Biochemist: The target is pyrimidine/purine nucleoside phosphorylase from the Patescibacteria group: MKHNIYSSGGVQNIEFTDNQSDKSVGVVDPGSYTFTTEREETVQCLTGSLEINNNQCLPGQKVVIPKGESFTISAKEASSYLCLYK

The starting binder is a nanobody, numbered sequentially along its chain: QVQLQESGGGLVQAGGSLRLTCALSERFLGKYVLGWFRQPPGKEREFVASLWTSSGSTHYTDSVKGRFTISRDNAENTLYLQMNSLKTEDTAVYYCAAKESRFHVILDEMDYWGQGTQVTVSS

Co-folded model of the target and the binder:
């Protein structure tokens, strides 16, 4: 698995594959962060409170990001997420 | 070994065009996002454009959309930045960079950087 540190530590994640499904789990400090991807992904809030492309995403809620789109995650408090990649 | 080398910088008049070239090592044949960044005088380095090697998907910072084109020559393992309609505010040291990933990334942390090439746009 691979550990990434972004934005001077404001975003950190671990990328991994289980059951042939690519995933990452991340943590974010308060702030706004722009991600880029070439794959469709489902971003699920695990803890805290997120906004994804200006849509509220509370723990348990999900946002689908279309293939090849950049998107923004914003947090007002320390938060965490799960990403599933297609 | 990962190596990136920029070339093609120089002095150009506003409204002109310039093409930057980045020679990439063969190690970049995997799943990578490739990018161009620039550092204007007295400012922090900023994102310009990116290209995903697997899909060919591209992204640009707003100030260069419609003027700059990022592209790749698969046969030569070379990354390009075509810069048209240049403005004095495009003056900067330009860097190419790479990050290995098949997952989402934030382009403020790249794994490998070139040494930079100076672009100067005069009025």
């Amino acid at each position: 698995m691979k550990h990434n540190i972004y934005s001077s530590g404001g975003v950190q994640n671990i990328e991994f594959t289980d059951n042939q499904s690519d995933k990452s789990v991340g943590v974010v400090d308060p702030g706004s962060y722009t991600f880029t991807t070439e794959r469709e992904e489902t971003v699920q809030c695990l803890t805290g409170s997120l906004e994804i492309n200006n849509n509220q995403c509370l723990p348990g809620q999900k946002v689908v990001i279309p293939k090849g789109e950049s998107f923004t995650i914003s947090a007002k408090e320390a938060s965490s997420y799960l990403c599933l990649y297609k | 070994q990962v190596q990136l080398q920029e070339s093609g910088g120089g002095l150009v008049q506003a409204g002109g065009s310039l093409r930057l070239t980045c020679a990439l090592s063969e190690r970049f044949l995997g799943k990578y996002v490739l990018g161009w960044f620039r550092q204007p005088p007295g400012k922090e380095r900023e994102f310009v454009a990116s290209l995903w090697t697997s899909s060919g998907s591209t992204h640009y910072t707003d100030s260069v959309k419609g003027r700059f084109t990022i592209s790749r020559d698969n046969a030569e393992n070379t990354l390009y930045l075509q810069m048209n309609s240049l403005k004095t505010e495009d003056t900067a040291v330009y860097y190419c960079a790479a990050k290995e990933s098949r997952f989402h990334v934030i382009l403020d942390e790249m794994d490998y950087w070139g040494q930079g090439t100076q672009v100067t746009v005069s009025s």

Structural biologist: All the structures and binding effects we discuss are computed predictions, not experimental findings.

Biochemist: The first candidate changes the binder's arginine 102 to glycine and phenylalanine 103 to leucine. Does it attach better?

Structural biologist: No, it is predicted to attach far less well. In the starting CDR3 loop, Arg102 forms a salt bridge with target Asp22, while Phe103 rests against target Glu15, Asp22, Lys23 and Tyr85. The candidate cannot be placed reliably, and either mutation could be responsible. The starting binder remains the parent sequence.

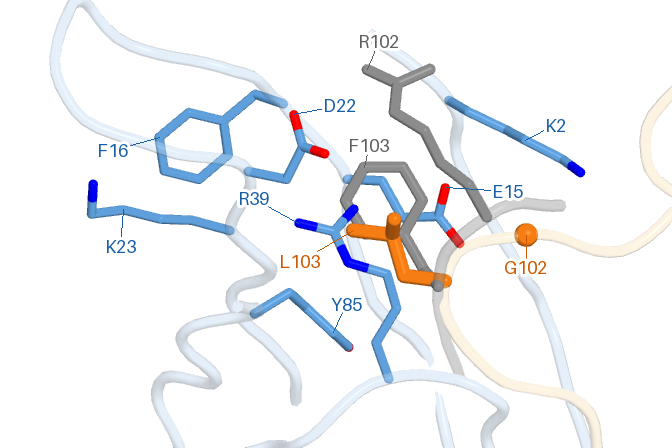
Arginine 102 to glycine and phenylalanine 103 to leucine near target Glu15, Asp22 and Tyr85, with old side chains gray, new ones orange and target residues blue. The close-ups each come from a single predicted structure, whose polar contacts are dashed; the text follows the consensus of the predictions, so the two can differ.

Biochemist: Would arginine 102 to glycine alone leave binding unaffected?

Structural biologist: No, predicted binding drops sharply. Besides its salt bridge, the arginine hydrogen-bonds to target Thr17 and has a backbone hydrogen bond with target Arg39, despite their like charges. No dependable complex emerges with glycine, perhaps because it removes a long polar side chain and loosens the loop.

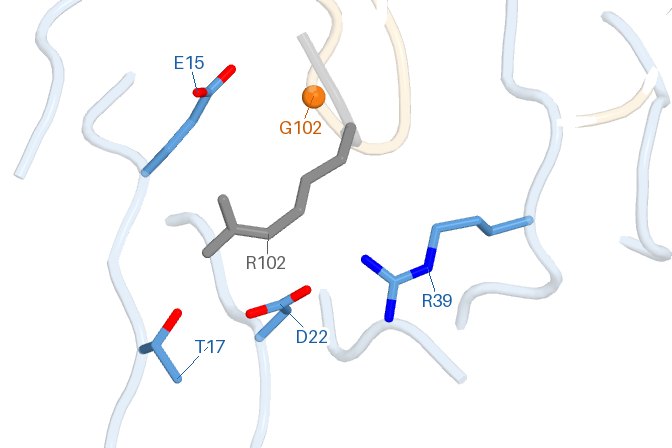
Arginine 102 to glycine, overlaid on the parent's pose, near target Thr17, Asp22 and Arg39.

Biochemist: How does histidine 104 to tryptophan compare with the parent sequence?

Structural biologist: It binds worse in the model. His104, in CDR3, sits among target Phe35, Phe71 and Cys83, hydrogen-bonding to Asn13, Glu41, Tyr81 and Tyr85. Tryptophan keeps much of the packing but loses the bonds to Asn13 and Tyr81. Other CDR3 contacts appear while some from CDR2 disappear. The smaller, more polar ring probably matches this pocket better.

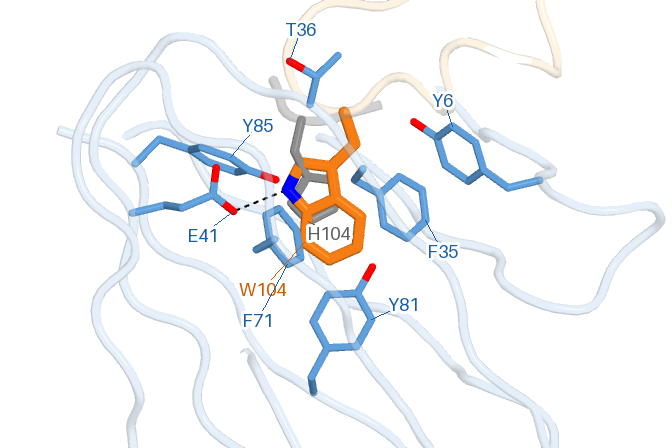
Histidine 104 to tryptophan among target Phe35, Glu41, Tyr81 and Tyr85.

Biochemist: In which direction do phenylalanine 103 to isoleucine and valine 105 to glutamine push binding?

Structural biologist: Steeply downward, by prediction. The binder's Val105 touches target Tyr6 and pairs backbone to backbone with target Thr36. Glutamine may support that strand-like arrangement less well, and isoleucine removes the aromatic ring at 103. The new contacts are uncertain, and the effects cannot be separated.

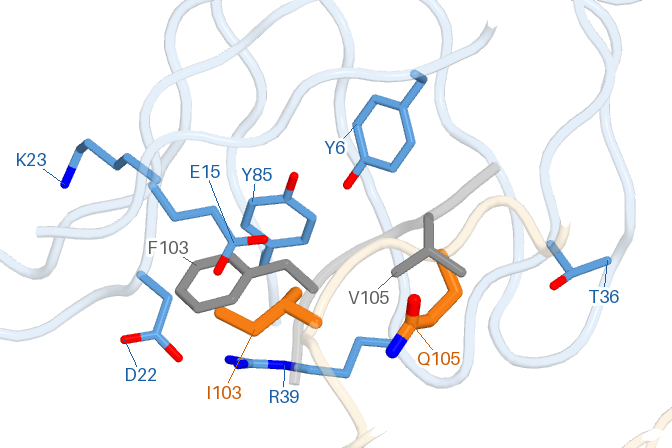
Phenylalanine 103 to isoleucine and valine 105 to glutamine near target Tyr6, Thr36 and Tyr85.

Biochemist: Does tryptophan 52 to leucine, in CDR2, disrupt association?

Structural biologist: Yes, modelled association is severely disrupted. Trp52 lies across the target loop at Thr36, Thr37 and Glu38. With leucine the binder finds no convincing position, suggesting that this surface needs the broad ring.

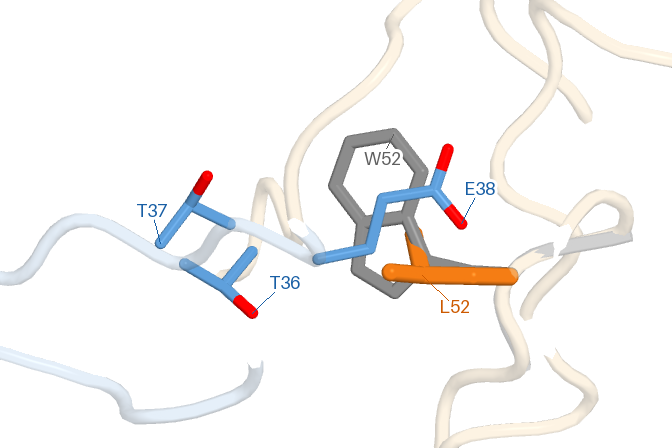
Tryptophan 52 to leucine, overlaid on the parent's pose, beside target Thr36, Thr37 and Glu38.

Biochemist: With threonine 53 to glycine and isoleucine 106 to leucine, does the binder gain or lose affinity?

Structural biologist: It loses a great deal of predicted affinity. Binder Thr53 has no steady target contact, whereas Ile106 fills a hydrophobic patch formed by target Tyr6, Val11 and Phe35. Without a trustworthy structure for the candidate, the contacts do not explain so large a loss.

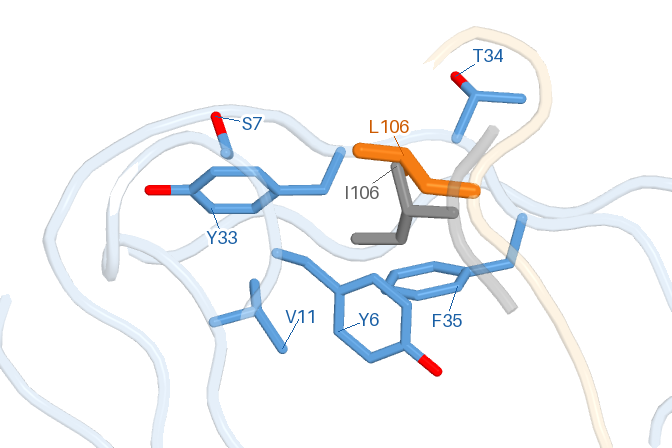
Isoleucine 106 to leucine near target Tyr6, Val11 and Phe35.

Biochemist: After serine 55 to glycine and serine 101 to valine, does it attach better?

Structural biologist: No, it is expected to attach much less well, and its placement is unresolved. Binder Ser55 hydrogen-bonds to target Glu38, while Ser101 only grazes target Glu15. Removing a hydroxyl beside either carboxylate could be costly, but neither mutation appears alone.

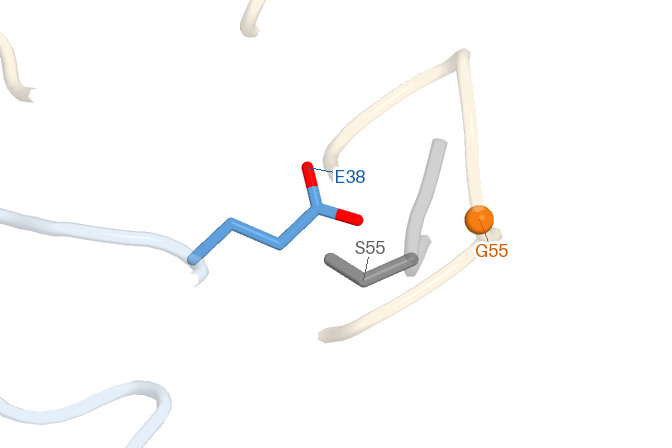
Serine 55 to glycine beside target Glu38.

Biochemist: Would leucine 107 to isoleucine leave binding unaffected?

Structural biologist: No, predicted binding rises. Leucine at this CDR3 position lies against target Thr36, which isoleucine only brushes. Elsewhere, binder Lys99 gains a hydrogen bond to target Asn4 and binder Glu109 bonds to target Ser7, although CDR2 loses some contact with target Glu38 and Ser70. Isoleucine branches nearer the backbone, which may favor an extended loop conformation. This candidate becomes the parent sequence.

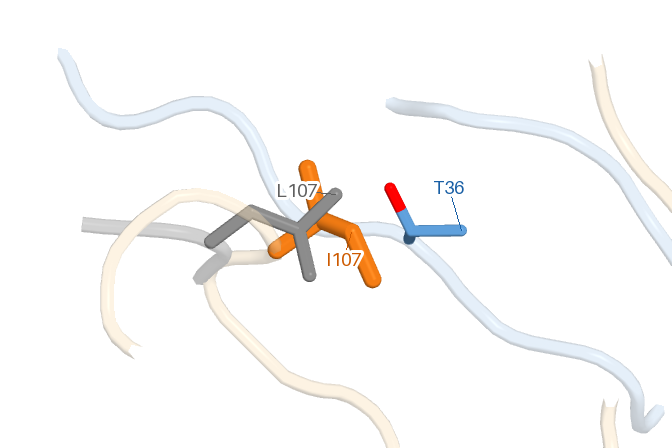
Leucine 107 to isoleucine beside target Thr36.

Biochemist: Following glutamate 100 to tyrosine and arginine 102 to tyrosine, how does the binder compare with that parent?

Structural biologist: It is predicted to bind far worse, with no reliable arrangement on the target. In the parent, Glu100 has a backbone hydrogen bond with target Lys2, and Arg102 pairs with target Asp22. Bulky neutral rings may suit this charged surface poorly, though their separate effects are unknown.

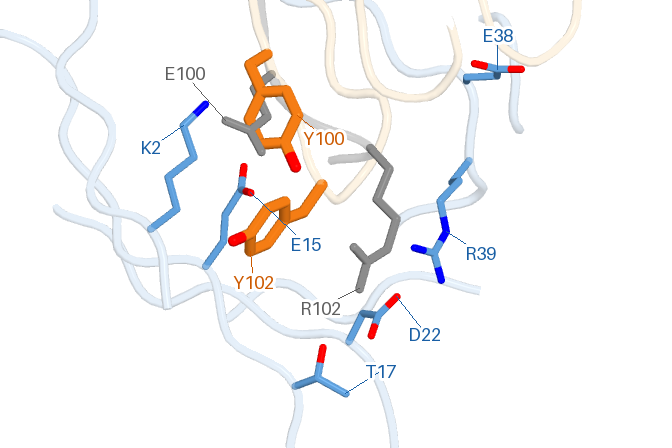
Glutamate 100 to tyrosine and arginine 102 to tyrosine near target Lys2, Asp22 and Arg39.

Biochemist: Which way do serine 57 to histidine and histidine 104 to proline push binding?

Structural biologist: Far downward in the model, leaving no well-defined complex. Binder Ser57 hardly reaches target Glu38, but His104 bonds to target Glu41, Tyr81 and Tyr85. Proline lacks that polar ring and constrains the backbone, a plausible cause, although the mutation at 57 may contribute.

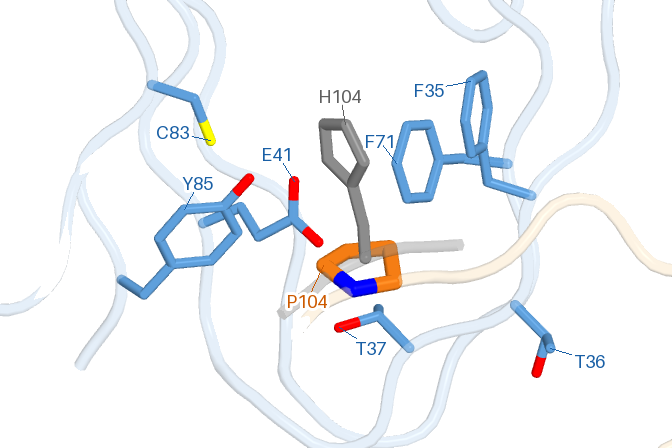
Histidine 104 to proline among target Phe35, Glu41, Phe71 and Tyr85.

Biochemist: Do serine 57 to isoleucine and methionine 110 to tyrosine disrupt association?

Structural biologist: No, predicted association is promoted. Where serine skimmed target Glu38, Ile57 nestles against Glu38, Lys67 and Gly68, possibly using the nonpolar stems of the charged side chains. Its CDR2 neighbors Ser55 and His59 gain hydrogen bonds with target Glu38 and Thr37, while CDR3 gives up polar contacts with target Lys2, Asn4 and Glu15. Neither residue at 110 steadily touches the target, but an indirect effect is possible. Both mutations enter the parent sequence, joining Ile107.

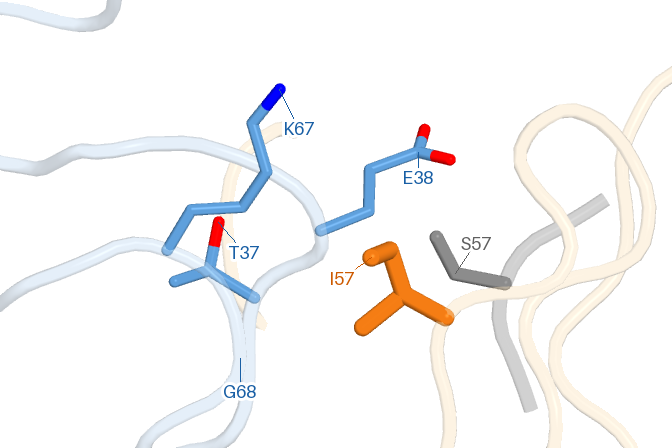
Serine 57 to isoleucine near target Glu38, Lys67 and Gly68.

Biochemist: Does the candidate with phenylalanine 103 to tryptophan gain or lose affinity?

Structural biologist: It loses computed affinity heavily. Tryptophan keeps phenylalanine's contacts and even adds target Phe16. Binder Ser55 loses its backbone bond with target Glu38, and binder Glu109 leaves target Tyr6, but that hardly explains the size of the drop. The larger ring may strain the fit.

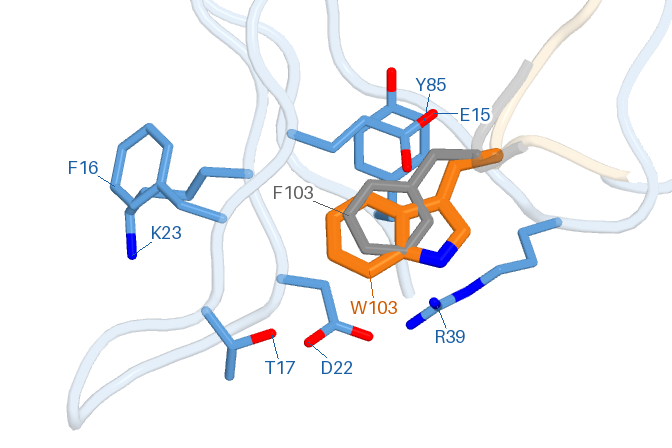
Phenylalanine 103 to tryptophan near target Glu15, Phe16, Lys23 and Tyr85.

Biochemist: After glycine 30 to serine and isoleucine 106 to leucine, does the binder attach better?

Structural biologist: No, predicted attachment is about as before. Position 30, in CDR1, makes no lasting contact either way. Leu106 keeps target Tyr6, Tyr33 and Phe35, trading Val11 for Ser7. Binder His104 gains contact with target Tyr6, while binder Glu109 loses that contact and a bond to target Ser7. The parent sequence stays.

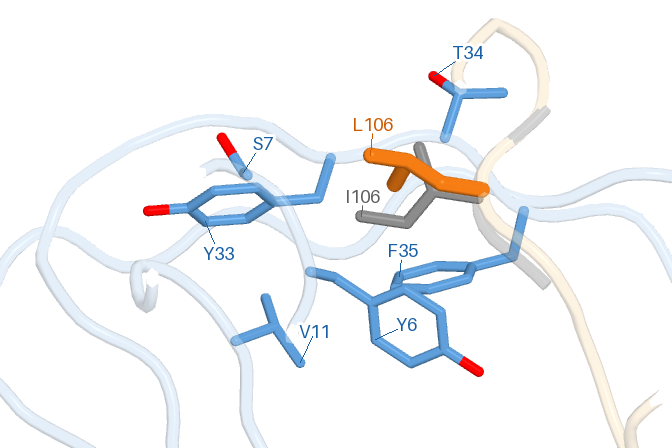
Isoleucine 106 to leucine among target Tyr6, Ser7, Val11 and Tyr33.

Biochemist: Would serine 54 to histidine with phenylalanine 103 to tryptophan leave binding unaffected?

Structural biologist: No, modelled binding falls sharply. Either residue at binder position 54 only brushes target Glu38. Here Trp103 loses phenylalanine's contact with target Lys23 and its backbone bond with Glu15. Since tryptophan alone also fares badly, it is the likelier cause.

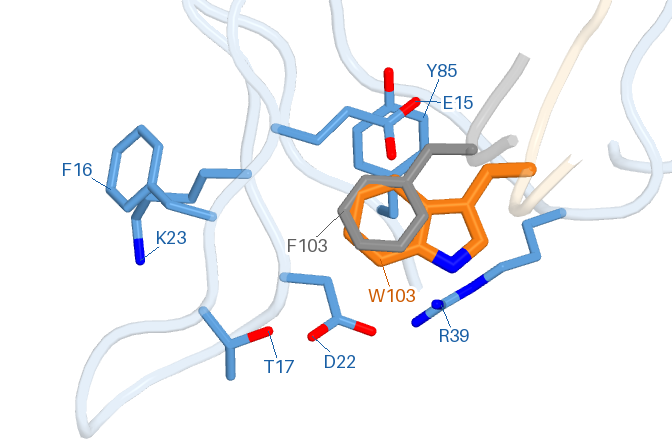
Phenylalanine 103 to tryptophan beside target Glu15, Asp22, Lys23 and Tyr85.

Biochemist: How does phenylalanine 28 to asparagine with isoleucine 106 to leucine compare with the parent sequence?

Structural biologist: It is predicted to bind comparably and is not carried forward. Neither residue at CDR1 position 28 steadily engages the target. Leu106 again exchanges target Val11 for Ser7 while retaining its aromatic neighbors, which may be enough to preserve the fit.

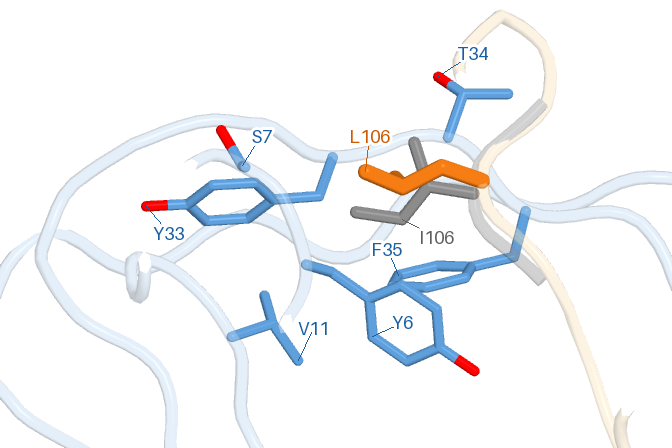
Isoleucine 106 to leucine near target Ser7, Val11, Tyr33 and Phe35.

Biochemist: On the present parent, where do threonine 53 to glycine and isoleucine 106 to leucine push binding?

Structural biologist: Essentially nowhere in the prediction, so the parent stays. Position 53 still lacks steady contact, Leu106 makes the same exchange, and binder His59 loses its bond to the backbone of target Thr37. This pair is very damaging in the starting binder, so the mutations adopted since may make the interface more tolerant.

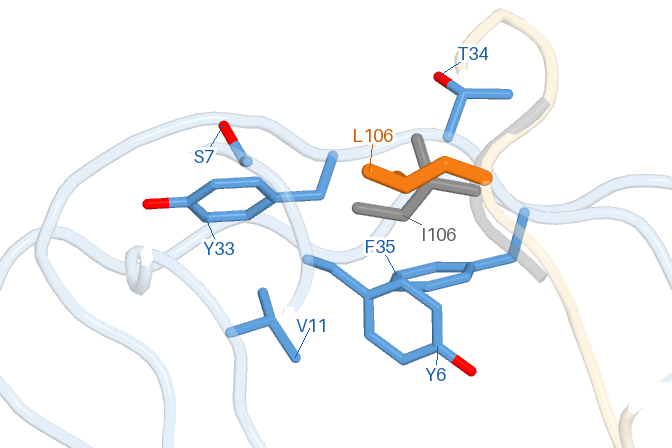
Isoleucine 106 to leucine beside target Tyr6, Tyr33 and Phe35.

Biochemist: Does tryptophan 52 to glutamine disrupt association?

Structural biologist: Yes, predicted association is badly disrupted, and no credible placement remains. Polar glutamine, like nonpolar leucine, probably cannot replace the flat ring covering target Thr36, Thr37 and Glu38.

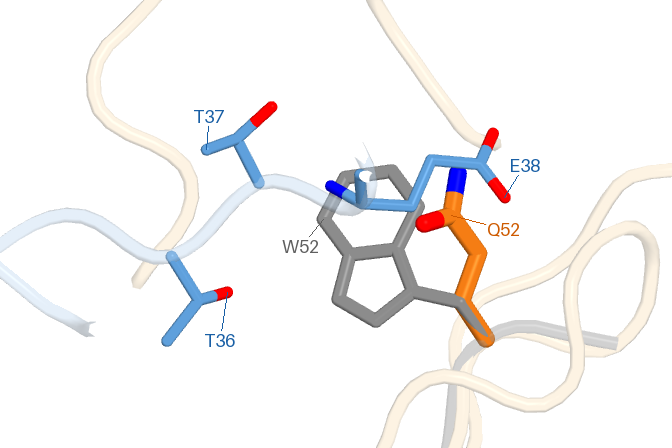
Tryptophan 52 to glutamine, overlaid on the parent's pose, near target Thr36, Thr37 and Glu38.

Biochemist: Which sequence is best overall?

Structural biologist: The one carrying serine 57 to isoleucine, leucine 107 to isoleucine and methionine 110 to tyrosine. Its interface is confidently modelled, and its predicted binding is far better than at the start: QVQLQESGGGLVQAGGSLRLTCALSERFLGKYVLGWFRQPPGKEREFVASLWTSSGITHYTDSVKGRFTISRDNAENTLYLQMNSLKTEDTAVYYCAAKESRFHVIIDEYDYWGQGTQVTVSS

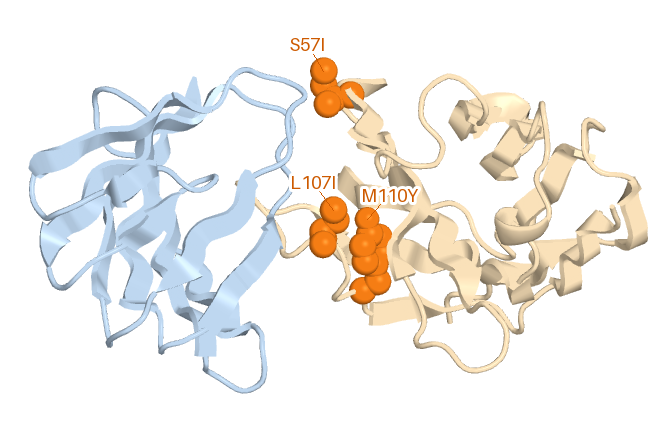
The final complex, with the target pale blue, the binder pale orange and side chains that differ from the start as orange spheres.

Biochemist: What does this target want from a binder?

Structural biologist: In CDR3, the predictions favor histidine at 104 for the partly polar pocket around target Glu41 and Tyr85, and phenylalanine at 103 beside it. They favor branched hydrophobic residues at 105 to 107: in the final model, Val105 and Ile107 pair with the backbone of target Thr36 and Thr34, while Ile106 meets the aromatic patch. Leucine at 106 is tolerated in the improved binder. Arginine is favored at 102, although its target partners shift to Lys2, Asn4 and Glu15, so the original salt bridge may not be what matters.

In CDR2, they favor tryptophan at 52 over the target loop. Serine at 55 and isoleucine at 57 also appear to suit the area around target Glu38, though that evidence comes from paired mutations. The predictions argue against glycine at 102, tryptophan at 103 or 104, and smaller side chains such as leucine or glutamine at 52.